Designing a Nanobody Against a Pseudomonas DUF2158 Protein

The site on this DUF2158 domain-containing protein from Pseudomonas posed a mixed chemical problem. Its strands and loops placed lysines and arginines beside nonpolar side chains, so a binder had to cover greasy surface while accommodating charge. All structures and binding outcomes described here were predicted by computer, not measured.

Target sequence: MNRKFKKGDVVTFVKGQVVRKSKSGKVVNDGQQMTVGDPGPINLGGHVGAVHLPDNFVDMVGCTWTDTNGKRALAKFLESELHLSSV

Starting nanobody, the initial running best: EVQLVESGGGLVQAGDSLRLSCTASGRISGGFVLAWFRQAPGKEREFVSVIWSGFNITDYADSVRGRFSISADSAKNTVYLQMNSLKPEDTAVYYCAVTLVSGFIYVDDEEDYNHWGQGTQVTVSS

Folding the sequences together gives this model.
């Protein structure tokens, strides 16, 4: 039940080869420092519109960052993909 | 297919509040990202606020931080933008847009959003 991270933690990828692409094809690589949002629990089910979907709790965290051009980004990761950054 | 309808726009005085609604028809998967953008006359459309359902992440443009608040009512398939302490500079057409995250998204990039509403006019007079 323990979550690996808490809100506000600064994290990076543990693996140096993971490439993430935006919908428009822009790329972010490892080494990008990111801030962990609310660690959850994260439920991708529950009430959606006029219907109740089954609960779907996941072992993921949402992260945010601002790139060097000032653009704000968000992505989701498995906890195993991340480690705390040295600060 | 998802259709988005904004409502709640109107003409108000500086200092007033308005609440905009964005209601989706059809089903949206959990974990969606919904953003508000706005376009003032003669200006480019700009990011206002974002909510990431299920991950409890929200963010705001600096020009509205502290005055605007975004929230979701999943039972009604609706996202709200509460706009307080309105200023004439907030005058614009406000649009909602949604997407699902695959990889990552830039919240302020219009091209990262799949579905857009038609817009609702907000006018703030002095």

Numbering runs sequentially along each chain, without an antibody scheme. Mutated residues belong to the nanobody, and the partners they contact belong to the target.

1. The first candidate combined Val101Ser and Phe104Ser. Val101's backbone had hydrogen-bonded to Lys76, while Phe104, in CDR3, lay against Arg20 to Ser22, Lys26 to Val28, Trp65, Ala73 and Ala75. The pair was computed to be strongly unfavorable. Ser104 retained only Trp65 packing and a hydrogen bond to Ser22, suggesting that serine left this broad pocket underfilled.

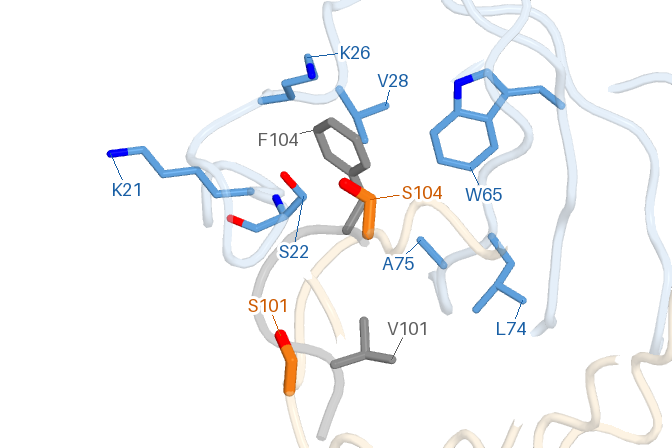
Phe104Ser and Val101Ser near target Lys21, Val28 and Trp65, with old side chains gray, new ones orange and target residues blue. These views use one predicted model apiece and draw its polar contacts as dashes; the text follows the consensus of the predictions, so the two can differ.

2. Gly54Pro, Tyr106Leu and Asn114Gln came next. Gly54 had grazed Ile42 and Asn43, and Asn114 touched Lys23. Tyr106 had packed against Lys26, Lys71 and Ala73 and hydrogen-bonded to Asp67. The computed effect was unfavorable. Leu106 lost Asp67 and Lys71, a plausible cause, although the other mutations also shed contacts.

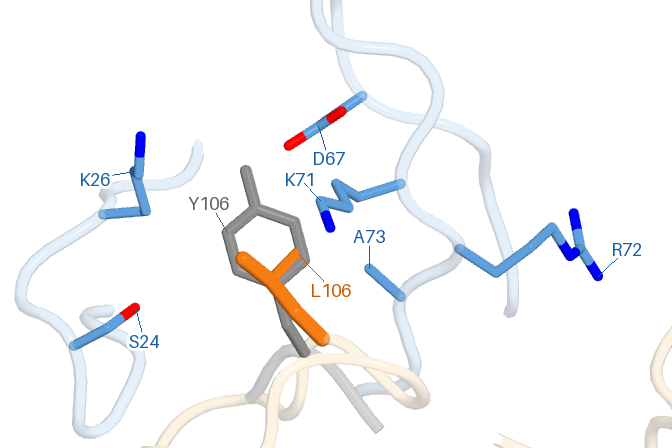
Tyr106Leu beside target Lys26, Asp67, Lys71 and Ala73.

3. Phe55Ile altered a CDR2 ring that rested on Ile42, Leu44, Val61, Gly62 and Lys76. This lone mutation was computed to be unfavorable. Isoleucine reached only Asp38 and Ile42, so the patch probably required the ring's breadth as well as its hydrophobicity.

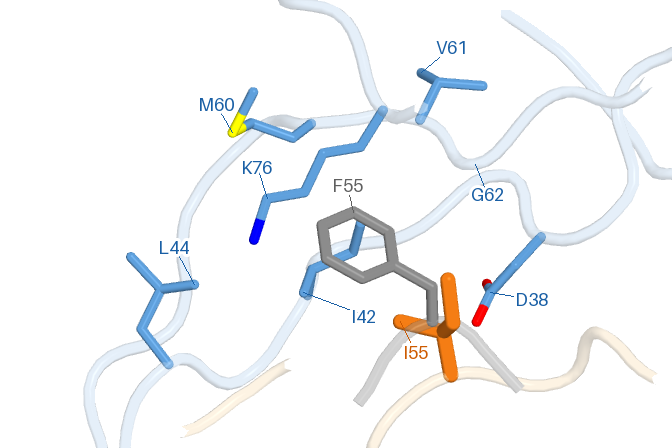
Phe55Ile among target Asp38, Ile42, Leu44 and Val61.

4. Tyr106Phe removed the hydroxyl facing Asp67, while Asp112Tyr and Asn114Val replaced residues touching Lys23. Asp112 had also hydrogen-bonded to Ser24's backbone. Together they were computed to be highly unfavorable. The nanobody shifted, Phe106 moved toward Val28 and Trp65, and positions 112 and 114 disengaged. The lost polar contacts may have held CDR3 in register.

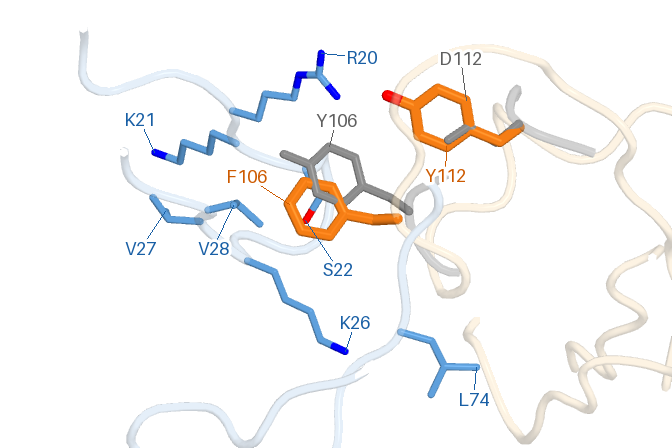
Tyr106Phe and Asp112Tyr near target Lys21, Lys26 and Val28, with the old binder laid onto the new pose.

5. Phe55Leu changed the ring on the Ile42 patch, and Asp109Leu replaced a carboxylate paired with Lys26 and Lys71. The candidate was computed to be unfavorable. Leu55 kept only Ile42, and Leu109 could form no salt bridges, so packing and charge pairing may both have suffered.

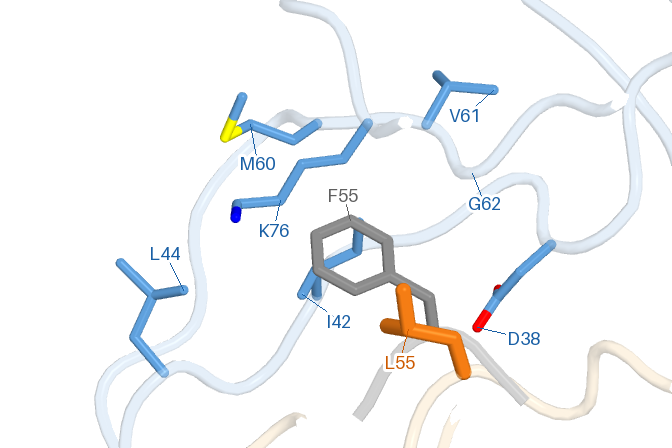
Phe55Leu among target Ile42, Leu44, Val61 and Lys76.

6. Ile57Met replaced a CDR2 residue lying on Gly37, Gly62 and Thr64, and Val101His changed the one bonded to Lys76. Their computed effect was unfavorable. Met57 lost Gly62 and His101 made no lasting contact, and either loss could have mattered.

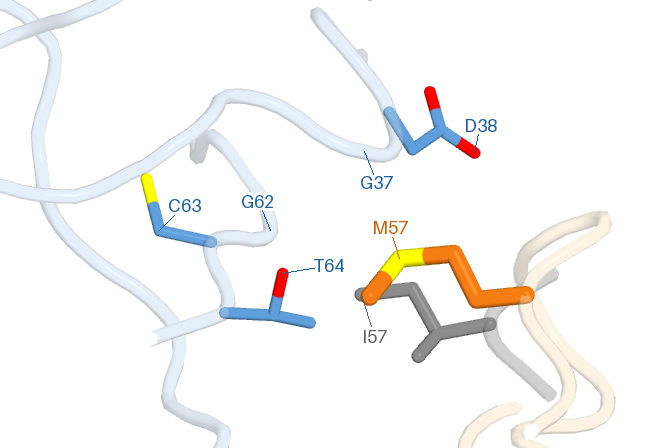
Ile57Met beside target Gly37, Gly62 and Thr64.

7. Ile105Phe and Asp108Trp were tried together. Ile105 had packed on Leu74 and paired with its backbone, and Asp108 had hydrogen-bonded to Arg72's backbone. The result was computed to be very unfavorable. Phe105 preserved the Leu74 contacts and Trp108 lay on Lys71 and Arg72, but the nanobody's Tyr106 lost its bond to Asp67. The added bulk may have distorted the loop.

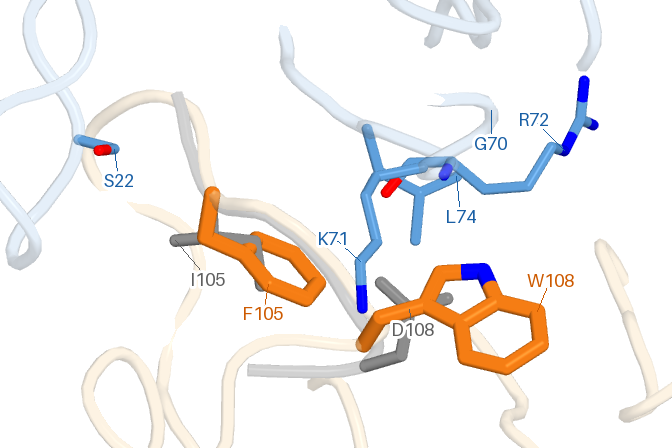
Ile105Phe and Asp108Trp near target Lys71, Arg72 and Leu74.

8. Tyr106Ser shortened Asp67's partner, while Asp109Asn and Asp112Asn neutralized the acids at Lys26 and Lys71 and at Lys23 and Ser24, respectively. This combination was computed to be unfavorable. Ser106 still bonded to Asp67 but lost the ring's packing, Asn109 disengaged, and Asn112 made a backbone bond to Lys23. Hydrogen bonds apparently could not replace the lost packing and charge.

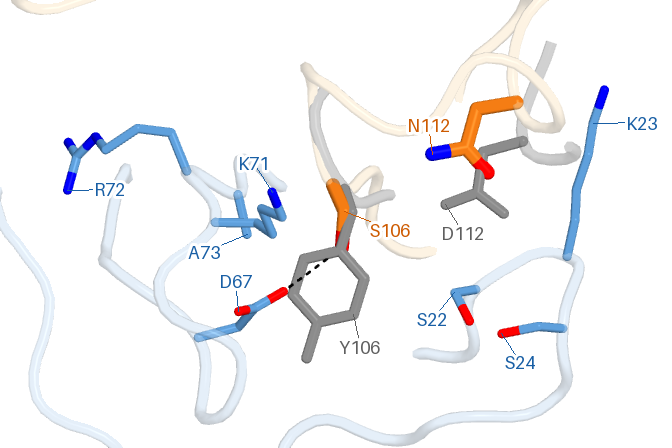
Tyr106Ser and Asp112Asn near target Lys23, Ser24 and Asp67.

9. Trp52Phe trimmed a CDR2 ring touching Gly62 and Leu74 to Lys76, and Asp109Glu lengthened the acid bridging Lys26 and Lys71. The pair was computed to be favorable and became the running best. Phe52 kept all but Gly62, Glu109 paired with Lys71, and the nanobody's Asp108 gained a salt bridge there too. Retaining aromaticity and charge perhaps allowed a better fit, but neither mutation was tested alone.

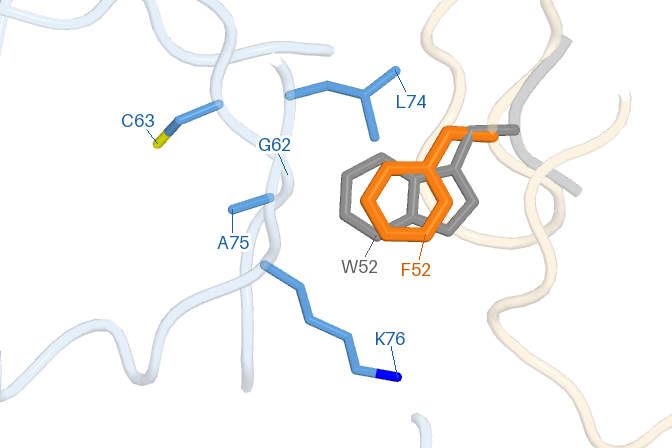
Trp52Phe beside target Gly62, Leu74, Ala75 and Lys76.

10. Tyr106Arg replaced the ring that touched Lys26, Asp67, Lys71 and Ala73. It was computed to be unfavorable. Arginine bonded to Ser24 instead of Asp67 and sat close to Lys26, where like charges probably repelled.

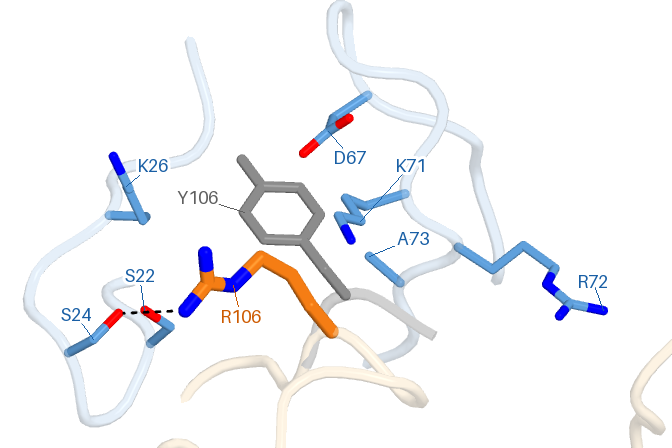
Tyr106Arg among target Ser24, Lys26, Asp67 and Lys71.

11. Phe55Arg and Phe104Pro exchanged two rings, one now on Met60 to Gly62 and Lys76, the other in the Trp65 pocket. The computed outcome was unfavorable. The nanobody moved, Arg55 found no stable partner, and Pro104 covered less of the pocket. Lacking an amide hydrogen, proline also could not donate a backbone bond, and the one to Lys21 disappeared.

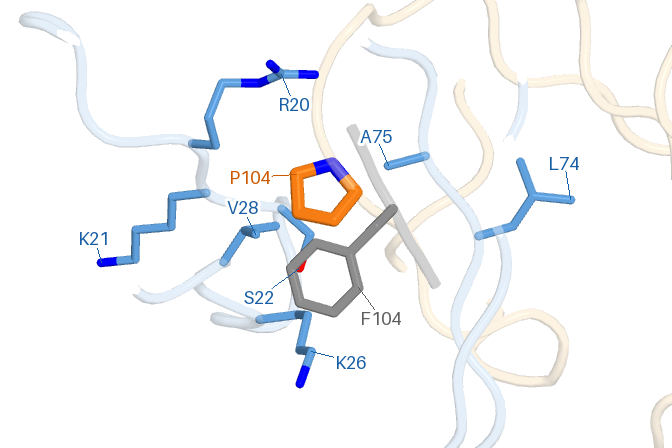
Phe104Pro near target Arg20, Lys21, Val28 and Trp65.

12. Thr99Glu changed a CDR3 residue with no persistent target contact. It was computed to be favorable and joined the running best. Glu99 made no persistent contact either, but the pose shifted, and the nanobody's Phe55 and Asn56 gained hydrogen bonds to Asp38 while CDR3 lost some contacts. The benefit was presumably indirect, and the contacts did not establish its cause.

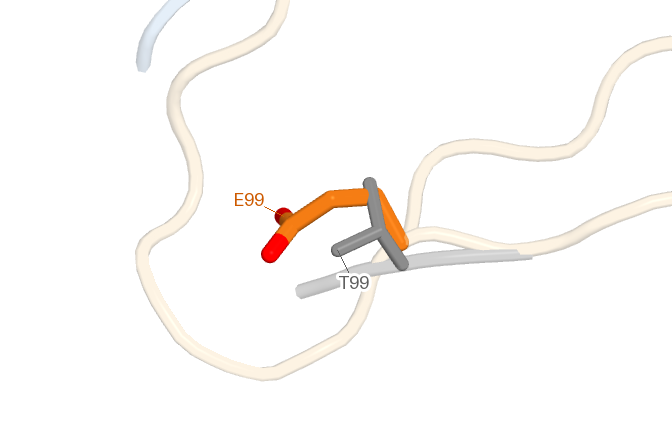
Thr99Glu, with the old binder laid onto the new pose and no target residue near enough to draw.

13. Asp108Gln and Glu109Asp altered residues that now grazed Lys71 and packed on Ser24, respectively. The pair was computed to be neutral and was not kept. Gln108 brushed Arg72, while Asp109 bridged Lys26 and Lys71, suggesting that one acid could serve both lysines.

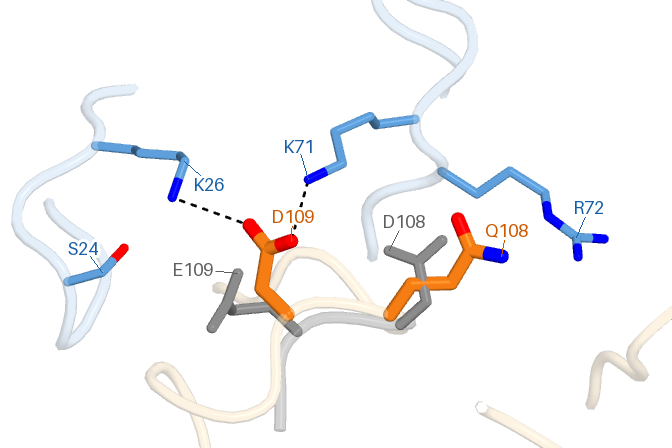
Glu109Asp and Asp108Gln near target Ser24, Lys26, Lys71 and Arg72.

14. Arg27Lys changed a CDR1 residue skimming Val48, and Phe104Val changed the occupant of the Trp65 pocket. This candidate was computed to be unfavorable. Lys27 behaved much like arginine, but Val104 lost Lys26, Val27 and Ala75, again pointing to an underfilled pocket.

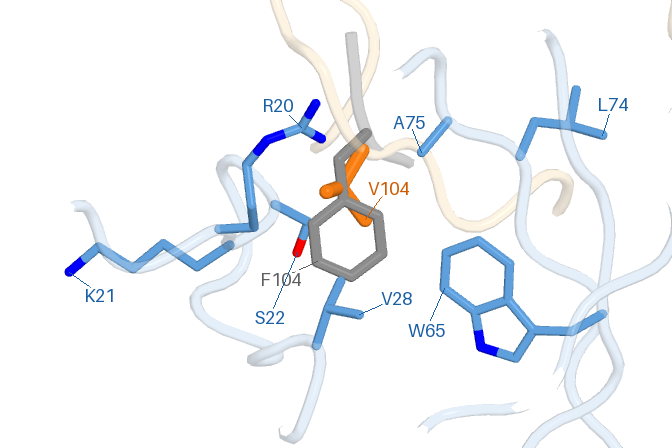
Phe104Val near target Lys21, Val28, Trp65 and Ala75.

15. Gly30Ser added a side chain in CDR1, where the backbone had bonded to Lys76. Computed binding was essentially unchanged, and the running best stood. Ser30 bonded to Asn43's backbone instead, apparently an even trade.

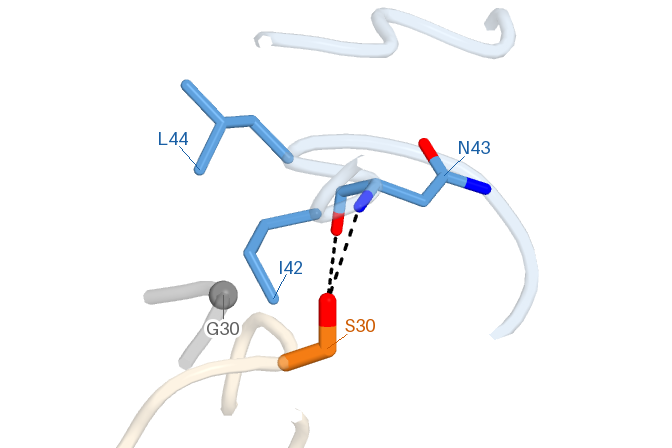
Gly30Ser beside target Ile42, Asn43 and Leu44.

16. Gly30Val changed the same position, Gly31Ser replaced a residue grazing Ile42 and Lys76, and Ile105Val shortened Leu74's partner. The trio was computed to be favorable and became the running best. Val30 packed on Leu44 and Val48, Ser31 brushed Leu44, and Val105 preserved the Leu74 contacts. The new nonpolar packing was a plausible cause, though its contribution was not isolated.

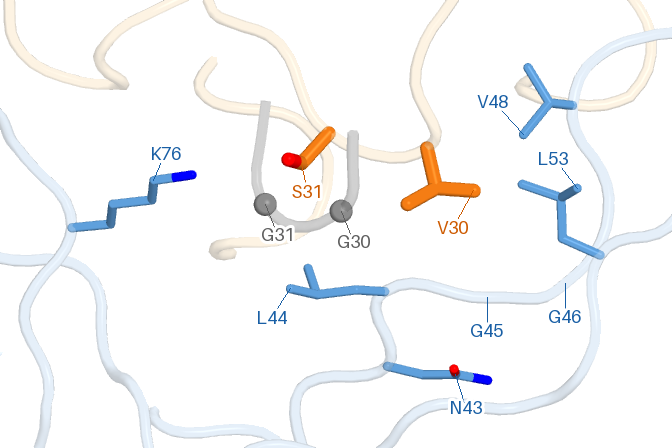
Gly30Val and Gly31Ser near target Leu44, Val48 and Lys76.

17. Asn56His replaced a CDR2 residue that packed on Asp38 and bonded to its backbone. The mutation was computed to be neutral and was set aside. Histidine kept both contacts and added Gly40, suggesting that either polar side chain sufficed.

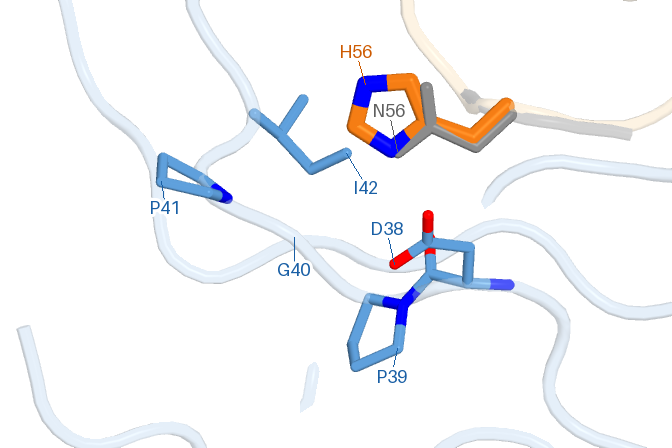
Asn56His beside target Asp38, Pro39 and Gly40.

18. Ile28Gly removed a CDR1 side chain grazing Val48, and Asp112Thr replaced an acid now hydrogen-bonded to Ser22 and Ser24. The two were computed to be unfavorable. Gly28 lost contact and Thr112 merely brushed Lys23, so the broken serine bonds were a likely cost.

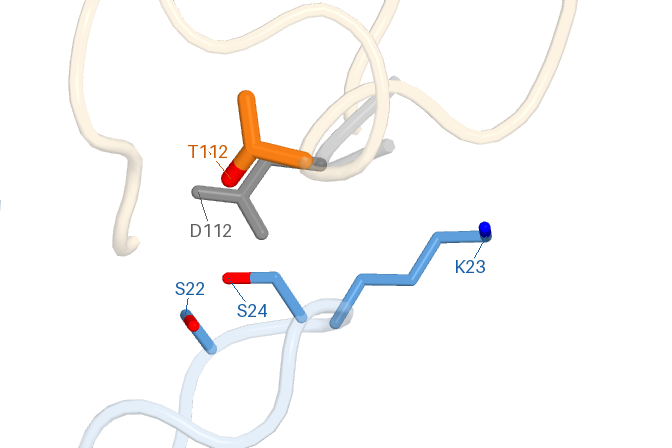
Asp112Thr beside target Ser22, Lys23 and Ser24.

19. Tyr106Trp enlarged the ring at Lys26, Asp67, Lys71 and Ala73. Its computed effect was unfavorable. Tryptophan kept the Asp67 bond and added Ser22 and Trp65, but the nanobody's Ile57 lost Cys63 and Thr64. The larger ring may have disturbed the fit elsewhere.

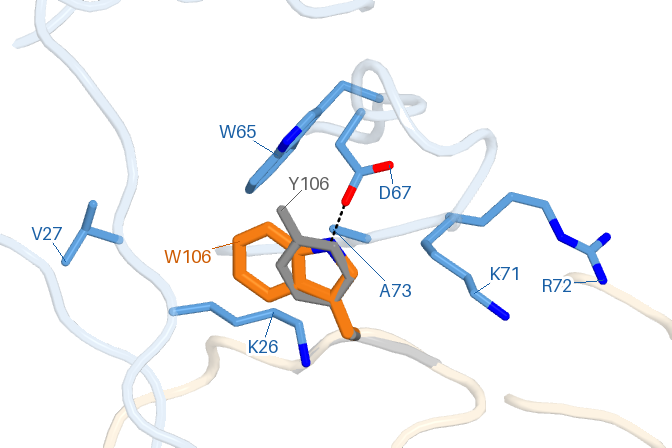
Tyr106Trp among target Lys26, Trp65, Asp67 and Lys71.

The best design overall was candidate 16, carrying Gly30Val, Gly31Ser, Trp52Phe, Thr99Glu, Ile105Val and Asp109Glu. It was computed to be far more favorable than the start, with a confidently predicted interface.

Final sequence: EVQLVESGGGLVQAGDSLRLSCTASGRISVSFVLAWFRQAPGKEREFVSVIFSGFNITDYADSVRGRFSISADSAKNTVYLQMNSLKPEDTAVYYCAVELVSGFVYVDEEEDYNHWGQGTQVTVSS

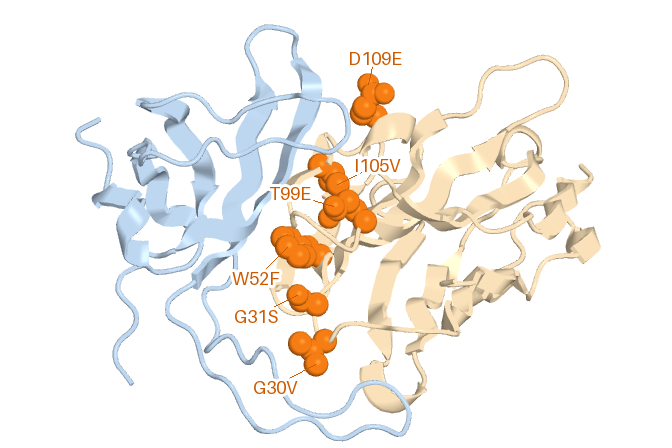
The final complex, with the target pale blue, the binder pale orange and side chains that differ from the start as orange spheres.

For this target, the predictions favored three aromatic anchors on the nanobody: Phe55 across the Ile42 and Val61 patch, Phe104 in the Trp65 pocket, and Tyr106 packing between lysines while bonding to Asp67. The nanobody's Val105 and Val107 paired with the backbone of target Leu74 and Arg72, its Phe52 and Ile57 added packing around Leu74, and its Val30 covered Leu44 and Val48. Acids suited the polar surroundings, with binder Asp59 facing Arg72, an acid at 109 near Lys26 and Lys71, and Asp112 bonding to Ser22 and Ser24. Glu99 helped without direct contact.

The predictions disfavored aliphatic replacement of Phe55 and either arginine or tryptophan at 106. On the weaker evidence of combined mutations, they also argued against shrinking Phe104, removing the charge at 109 or 112, and placing bulky rings at 105 and 108 together.